# Shaping a nanobody against a STAS/SEC14 domain

The target was a STAS/SEC14 domain-containing protein from Flavobacteriaceae: MISTFEFADNVAGILIKEDLTSEIMEQVHQLILEQVNFDEKINLYVEIEDGLHVSMPAFFKDVTFKFKNSAKFNKIAVVTNLDWFQNMMEIKDLLMEADVKSFTIENRLKAISWIAE

The starting nanobody, numbered sequentially along its chain: EVQLVESGGGLVQPGRSLTLSCAASGFTYNIAIMGWYRQAPGKQRELVAAILLRVAGYADSVKGRFTISRDNAKNSIYLQMNSLRPEDTALYYCARKDLSRDEEDLDYWGQGTQVTVSS

This is the structural model for those sequences.
């Protein structure tokens, strides 16, 4: 299950509760694009439930999406215990202008505080 | 002239190793995902391993046995295939995706190199 929520005017939230195949990642990307503003960068909060699998094709599809859409985001918080997003953190500065941080699920409240600053 | 040229395929016995090479030439863009796909008879082409900068990923079926690496000085990527199994038999393709913020991504493919794992 993929859920969207809005907990501030300029913050889009996405909660992912299923394995990230290429098809599911594409659905996530379409939901994000629905929140993008023409005139103003948005902040993105993505939470990925513990114990889920991210396929290699899905990971590189996400890399491609973030590279192509980098100008649309101001801050991105990724809240997950999954190891795949540590790989993204190693290359984020080469792919995106946005401030990207990862948080463990235990530190969810720190992520919420940071994205709202 | 843009080219991807694979080499290193062949016939090997189960449990043995092979190294595939892919030499890239003619490319001018800095941000690209490079990788190895394979296609066995009657199956869809599948991504085996990919690399972007220093980050590599692998299909579950080859994780722990295959290693992708890059040599920027030779503009080449490699696939080290250890503990080969008959199910690894396939035509292996080098692929490159040049990323662009303003345009469609450009996909390039080599012609493929055959790997056959058989007694």
């Amino acid at each position: 299950m993929i859920s969207t929520f809005e907990f501030a005017d300029n913050v889009a939230g996405i909660l992912i509760k299923e394995d990230l195949t290429s098809e599911i990642m594409e659905q996530v990307h379409q939901l994000i694009l629905e929140q993008v503003n023409f005139d103003e960068k948005i902040n993105l909060y993505v939470e990925i439930e513990d114990g889920l699998h991210v396929s290699m094709p899905a990971f590189f599809k996400d890399v491609t999406f973030k590279f192509k859409n980098s100008a649309k985001f101001n801050k991105i918080a990724v809240v997950t215990n999954l190891d795949w997003f540590q790989n993204m953190m190693e290359i984020k500065d080469l792919l995106m202008e946005a401030d990207v941080k990862s948080f463990t699920i235990e530190n969810r409240l720190k992520a919420i505080s940071w994205i709202a600053e | 002239e843009v080219q991807l040229v694979e080499s290193g395929g062949g016939l090997v016995q189960p449990g043995r190793s092979l190294t595939l090479s892919c030499a890239a030439s003619g490319f001018t863009y800095n941000i690209a995902i490079m990788g190895w796909y394979r296609q066995a008879p009657g199956k869809q082409r599948e991504l085996v391993a990919a690399i972007l900068l220093r980050v590599a990923g692998y299909a579950d079926s080859v994780k722990g046995r295959f290693t992708i690496s890059r040599d920027n000085a030779k503009n080449s990527i490699y696939l080290q295939m250890n503990s080969l199994r008959p199910e690894d038999t396939a035509l292996y393709y080098c692929a490159r995706k040049d990323l662009s913020r303003d345009e469609e991504d450009l996909d390039y493919w080599g012609q493929g190199t055959q790997v056959t794992v058989s007694s």

All structures and binding outcomes described here are computational predictions, and none was measured in an assay.

## CDR2 beside target L94

The first design made the substitution L53D in the nanobody's CDR2, and the modelled interface improved. Leucine had rested against target I91 and L94, whereas aspartate kept only the L94 contact. Placing a charge beside hydrophobic residues is not an obvious gain, and the contacts did not explain it. This design became the incumbent, the best so far and the base for further substitutions.

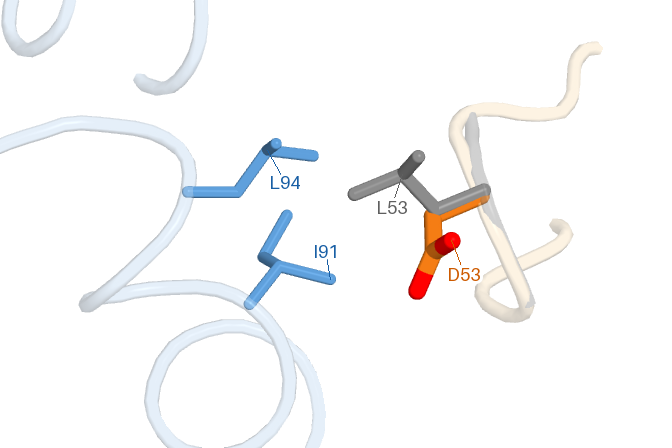
L53D beside target I91 and L94, with the old side chain gray, the new one orange and target residues blue. Here and below, any dashes link polar atoms that lie close in one sampled model; the text follows the consensus of the predictions, so the two can differ.

## CDR3 along target T64 and K68

E104D, in CDR3, was predicted to be harmless, leaving the design about level with the incumbent. Both glutamate and the shorter aspartate only grazed target K68. A hydrogen bond from nanobody framework residue D60 to target H53 disappeared, which suggests that this bond was not essential. The substitution was not kept.

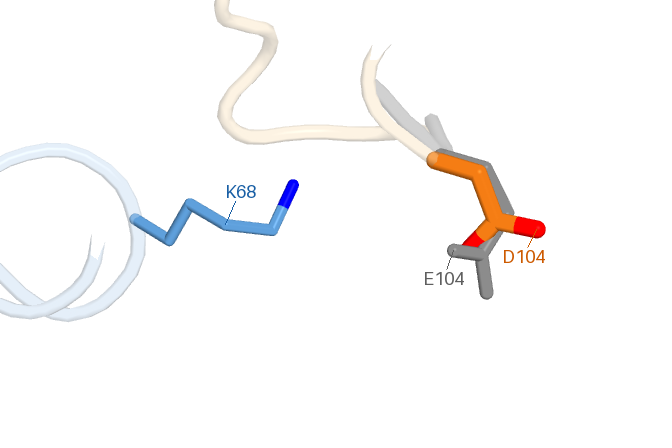
E104D next to target K68.

K97L, near the start of CDR3, gave a far poorer predicted binder and was dropped. Lysine had only brushed target T64, and leucine made no lasting contact. Further along the loop, S100 lost its backbone hydrogen bond to target K68, while R101 lost its packing against target F67 and its bond to the backbone of target L95. The lysine may therefore have helped hold CDR3 in shape.

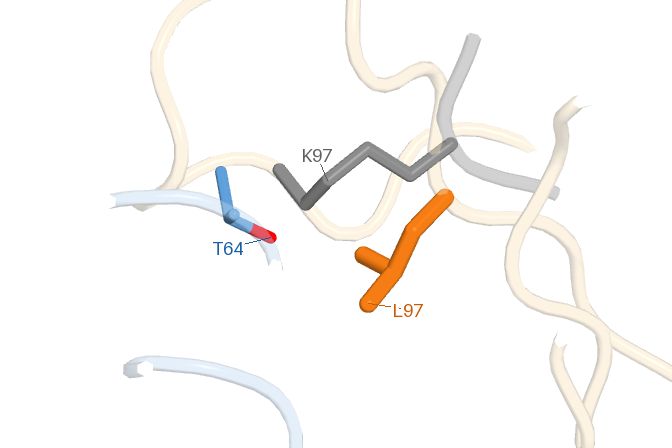
K97L alongside target T64.

## The loops around target F60 and F67

With I31R in CDR1, I51L and G57N in CDR2, and L99D in CDR3, the modelled interface deteriorated sharply. I31 had packed against target F67 and L94, and L99 against target T64 and F67, while I51 and G57 made only glancing contacts. The variant could not be placed reliably on the target. Putting charges around a phenylalanine was a plausible cause, though no single substitution could be blamed.

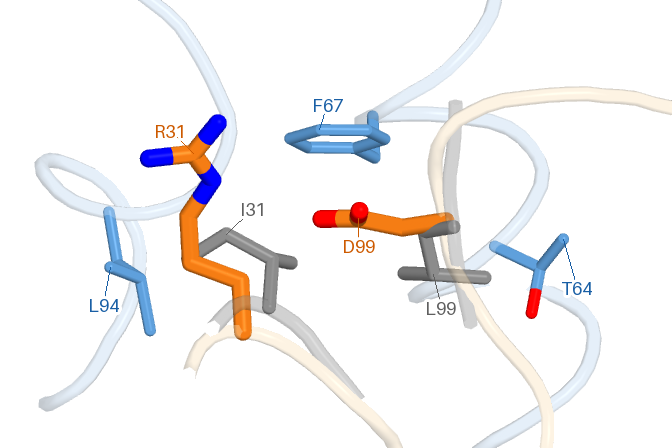
I31R and L99D laid onto the incumbent's pose, with target T64, F67 and L94.

Pairing Y58F in CDR2 with L99Y in CDR3 was predicted to be very harmful. Y58 had scarcely reached target M56, whereas L99 had sat against target T64 and F67. A bulkier, hydroxyl-bearing ring may not have fitted the leucine's place, but there was no dependable binding geometry in which to check this.

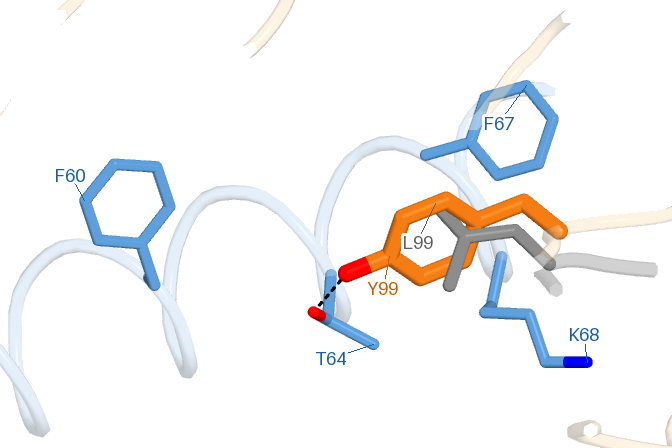
L99Y among target F60, T64, F67 and K68.

The next design combined I31N in CDR1 with I51V in CDR2 and was a much poorer predicted binder. Its position on the target was uncertain. Valine trimmed a residue that had only skimmed target F60, while asparagine put a polar amide where isoleucine had covered target F67 and L94. The latter seemed the likelier problem, although it was not tested alone.

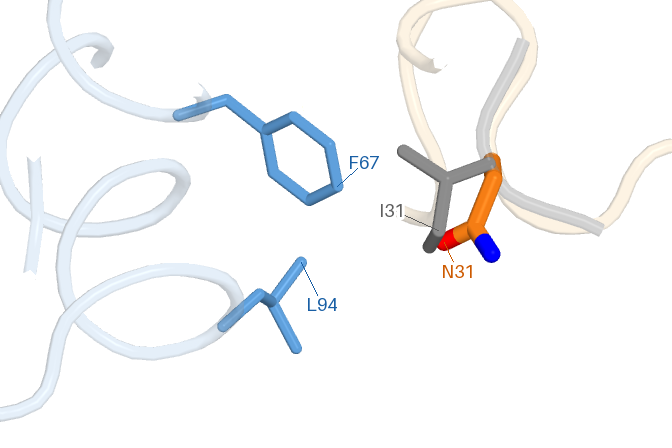
I31N with target F67 and L94.

A50H and L52W enlarged two CDR2 side chains, and the modelled interface deteriorated greatly. Histidine lay against target F60, as alanine had. Tryptophan pressed on target F60, V63, F67 and L94, where leucine had made only light contacts. Nanobody R101 gained a hydrogen bond to the backbone of target L94, but the bonds from D60 to target H53 and from the E103 backbone to target K68 vanished. The added bulk may have shifted how the nanobody sat.

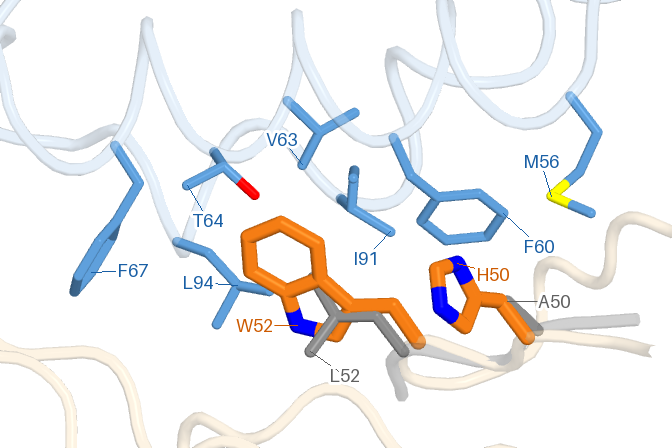
L52W and A50H amid target residues including F60, V63, F67 and L94.

Together, I33V in CDR1, Y58R in CDR2, and L99D and R101L in CDR3 were predicted to be highly harmful. No convincing complex emerged. I33 had packed against target F60 and L99 against target T64 and F67, while R101 had hydrogen-bonded to the target backbone at F67 and L95. A leucine side chain cannot make such bonds, so losses of both packing and polar anchoring probably contributed.

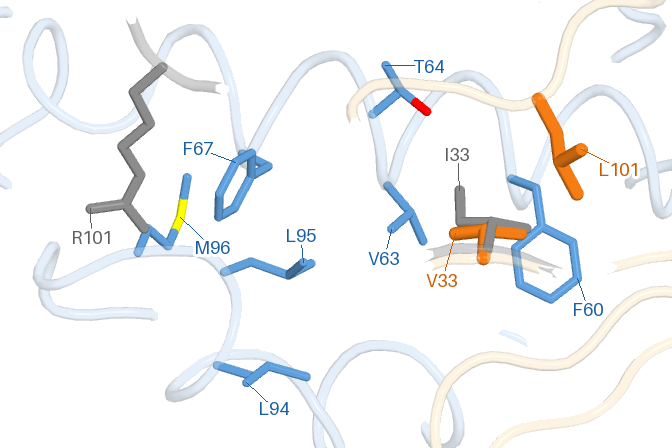
R101L and I33V laid onto the incumbent's pose, near target F60, F67 and L95.

A design carrying A50L, L52Y and D53S in CDR2, plus R101N in CDR3, was a poorer predicted binder. L50 added target M56 to its contact with target F60, and Y52 packed against target F60, V63, I91 and L95, but S53 only grazed target I91 and L94. N101 replaced the arginine's contacts with a backbone hydrogen bond to target K68. Nanobody D60 also lost its bond to target H53, and D105 its salt bridge to target K68. The extra hydrophobic packing apparently did not make up for the other changes.

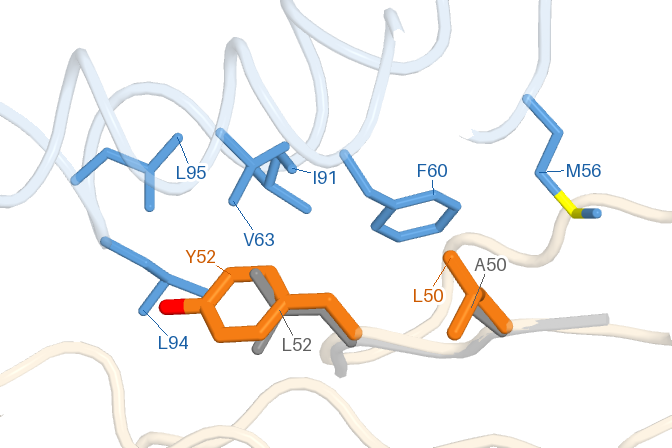
L52Y and A50L with target M56, F60, V63, I91, L94 and L95.

## The flanks at target E90 and K68

V55H in CDR2 and K97Y in CDR3 made the modelled interface deteriorate severely. Valine had nestled against target F59, N87 and I91. Histidine kept only the last of these, while packing against and hydrogen-bonding to target E90, and tyrosine settled onto target T64. Either the lost valine packing or the missing lysine could have been responsible. The incumbent still carried only L53D.

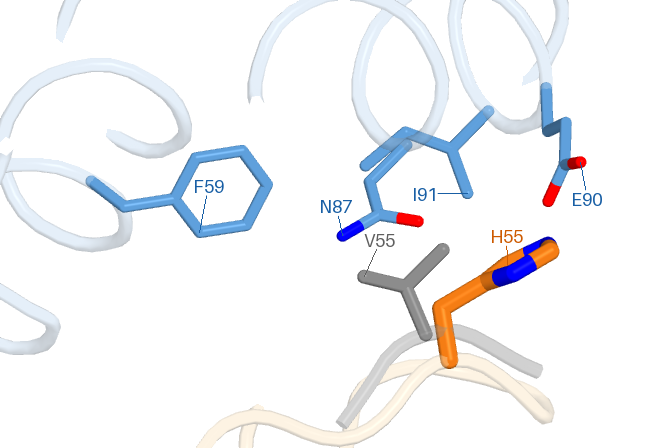
V55H beside target F59, N87, E90 and I91.

Y29G in CDR1, A56K and Y58M in CDR2, and D105N in CDR3 produced a better predicted binder. Position 29 had no stable target contact before or after, K56 just reached target F60, and M58 brushed target M56 as tyrosine had. N105 gave up the aspartate's packing and salt bridge with target K68 for a light touch on target T64. These contacts did not account for the gain, and no one substitution could take the credit. All four joined L53D in the new incumbent.

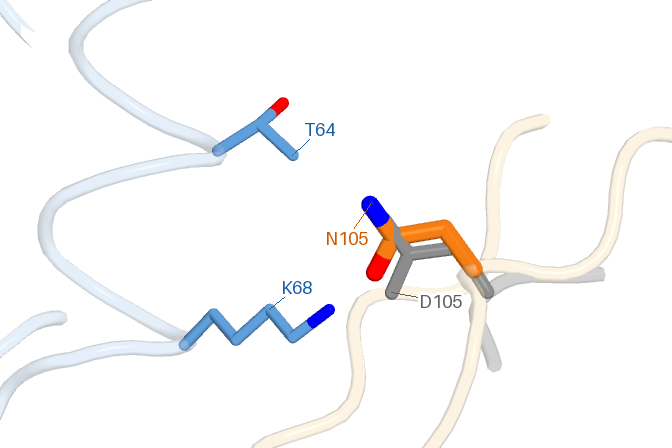
D105N near target T64 and K68.

R54T in CDR2, combined with E104D in CDR3, was predicted to be harmful. Arginine had lightly touched target E90, threonine grazed target E90 and I91, and D104 came just within reach of target K68. Nanobody K97 gained packing against target T64, but R101 lost its hydrogen bond to the backbone of target F67. That indirect loss may have mattered more than the faint contacts at either substituted position.

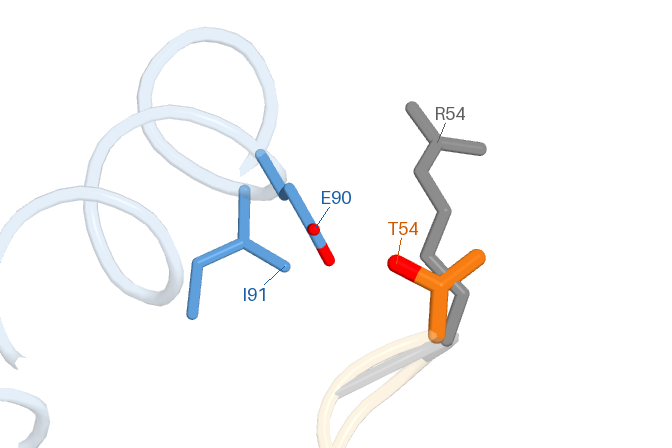
R54T alongside target E90 and I91.

## CDR3 at target F67

L52D in CDR2 and R101K in CDR3 yielded a far poorer predicted binder, with no trustworthy placement on the target. L52 had lain loosely among target F60, V63, I91 and L95, an unwelcoming setting for a carboxylate. R101 had packed against target F67 and hydrogen-bonded to target S70 and the backbone of target F67 and L95. Lysine keeps the charge but lacks arginine's flat, branched array of donors, so either substitution could have been costly.

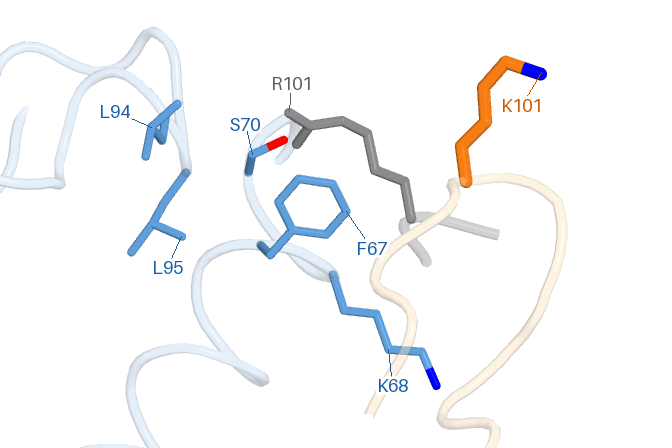
R101K laid onto the incumbent's pose, with target F67, K68, S70, L94 and L95.

When CDR3 took on K97L, L99F, S100Q and R101I at once, the modelled interface deteriorated steeply. The new contacts could not be established. The design repeated K97L, already damaging alone, enlarged the leucine beside target T64 and F67, and removed the arginine's hydrogen-bonding group. Any effect of replacing S100, which had only skimmed target F67 and K68, was obscured.

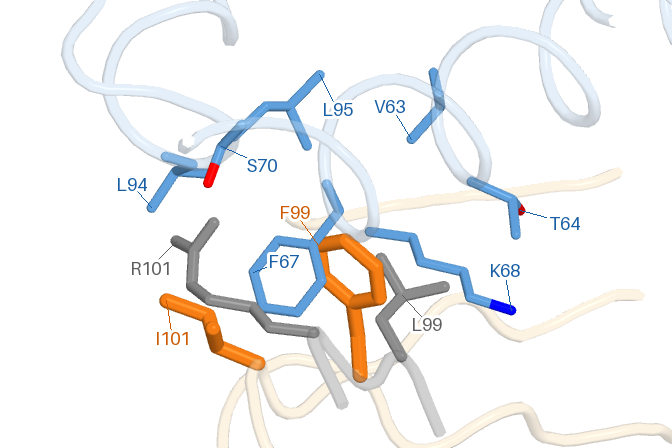
L99F and R101I laid onto the incumbent's pose, near target T64, F67, S70 and L95.

## CDR2 and the framework at target M56

The CDR2 substitutions A50W, I51L, G57F and A59L were predicted to be strongly harmful as a set. W50 spread across target M56, F59 and F60, and F57 met target M56, while neither new leucine held a contact. Nanobody L47 moved from target P57 to target F60, L52 gained packing on target I91, and R54 bonded to the backbone of target E90. Meanwhile, V55 lost target F59 and D60 lost its bond to target H53. The large rings seemed to rearrange an existing fit, and the incumbent stayed unchanged.

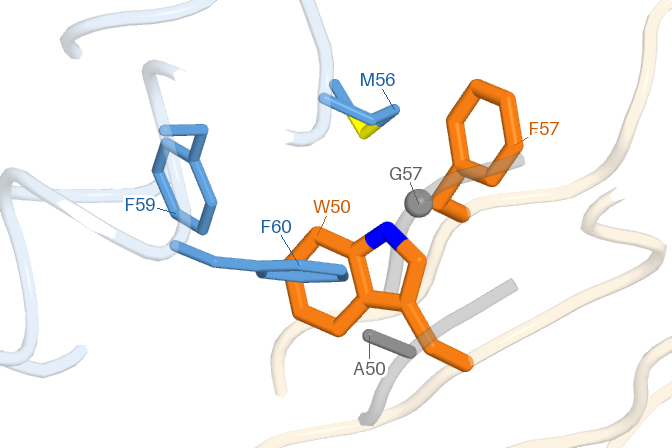
A50W and G57F beside target M56, F59 and F60.

## CDR3 around target K68

With S100Q and E104D in CDR3, the modelled interface improved, and both substitutions were kept. Glutamine, like serine, only brushed target F67 and K68. D104, however, formed a salt bridge with target K68, where glutamate had made no steady contact. Nanobody D102 added a backbone-to-backbone hydrogen bond with that lysine, and K97 packed against target T64. Because E104D had been neutral alone on an earlier incumbent and harmful alongside R54T, any benefit from it probably depended on the surrounding loop.

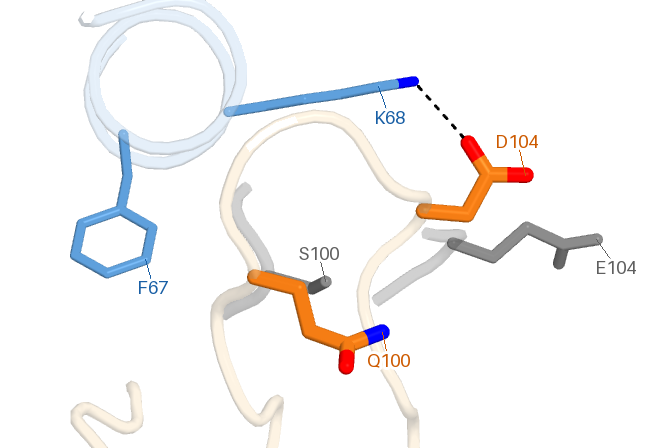
S100Q and E104D with target F67 and K68.

## The whole interface

That last design was the best overall and a far better predicted binder than the starting nanobody, with a confidently modelled interface. It carried Y29G, L53D, A56K, Y58M, S100Q, E104D and D105N.

Its sequence: EVQLVESGGGLVQPGRSLTLSCAASGFTGNIAIMGWYRQAPGKQRELVAAILDRVKGMADSVKGRFTISRDNAKNSIYLQMNSLRPEDTALYYCARKDLQRDEDNLDYWGQGTQVTVSS

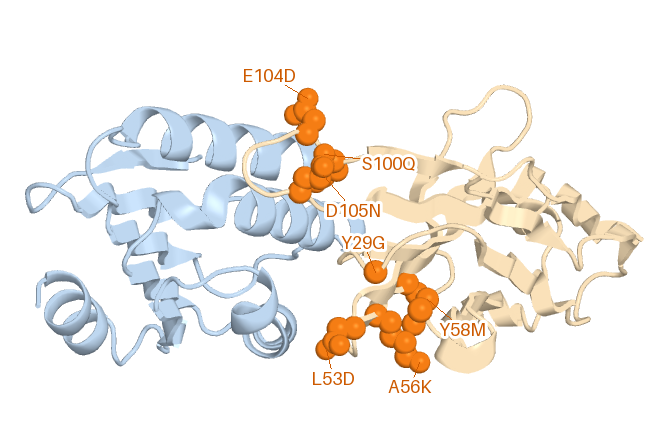
The final complex, with the target pale blue, the nanobody pale orange and side chains that differ from the start as orange spheres.

The predictions favored modest aliphatic side chains over the target's hydrophobic helices. Nanobody I31 and L99 covered target F67, I33 and A50 met target F60, L47 lay on target M56 and P57, and V55 fitted against target F59, N87 and I91. Position 53 was an exception, with aspartate preferred to leucine beside target L94.

In CDR3, they favored lysine at 97, arginine at 101 to bond with target S70 and the nearby backbone, and a loop that presented D104 and the D102 backbone to target K68.

They disfavored designs with polar or charged residues at nanobody position 31, aspartate or aromatic rings at 52 or 99, extra bulk at 50, or any tested replacement of K97 or R101. Apart from K97L, these warnings came from combined substitutions, so they are less certain for any single position. Against this target, added packing did not reliably make a better predicted binder, and every gain left the nanobody's I31, I33, A50, V55, K97, L99 and R101 in place.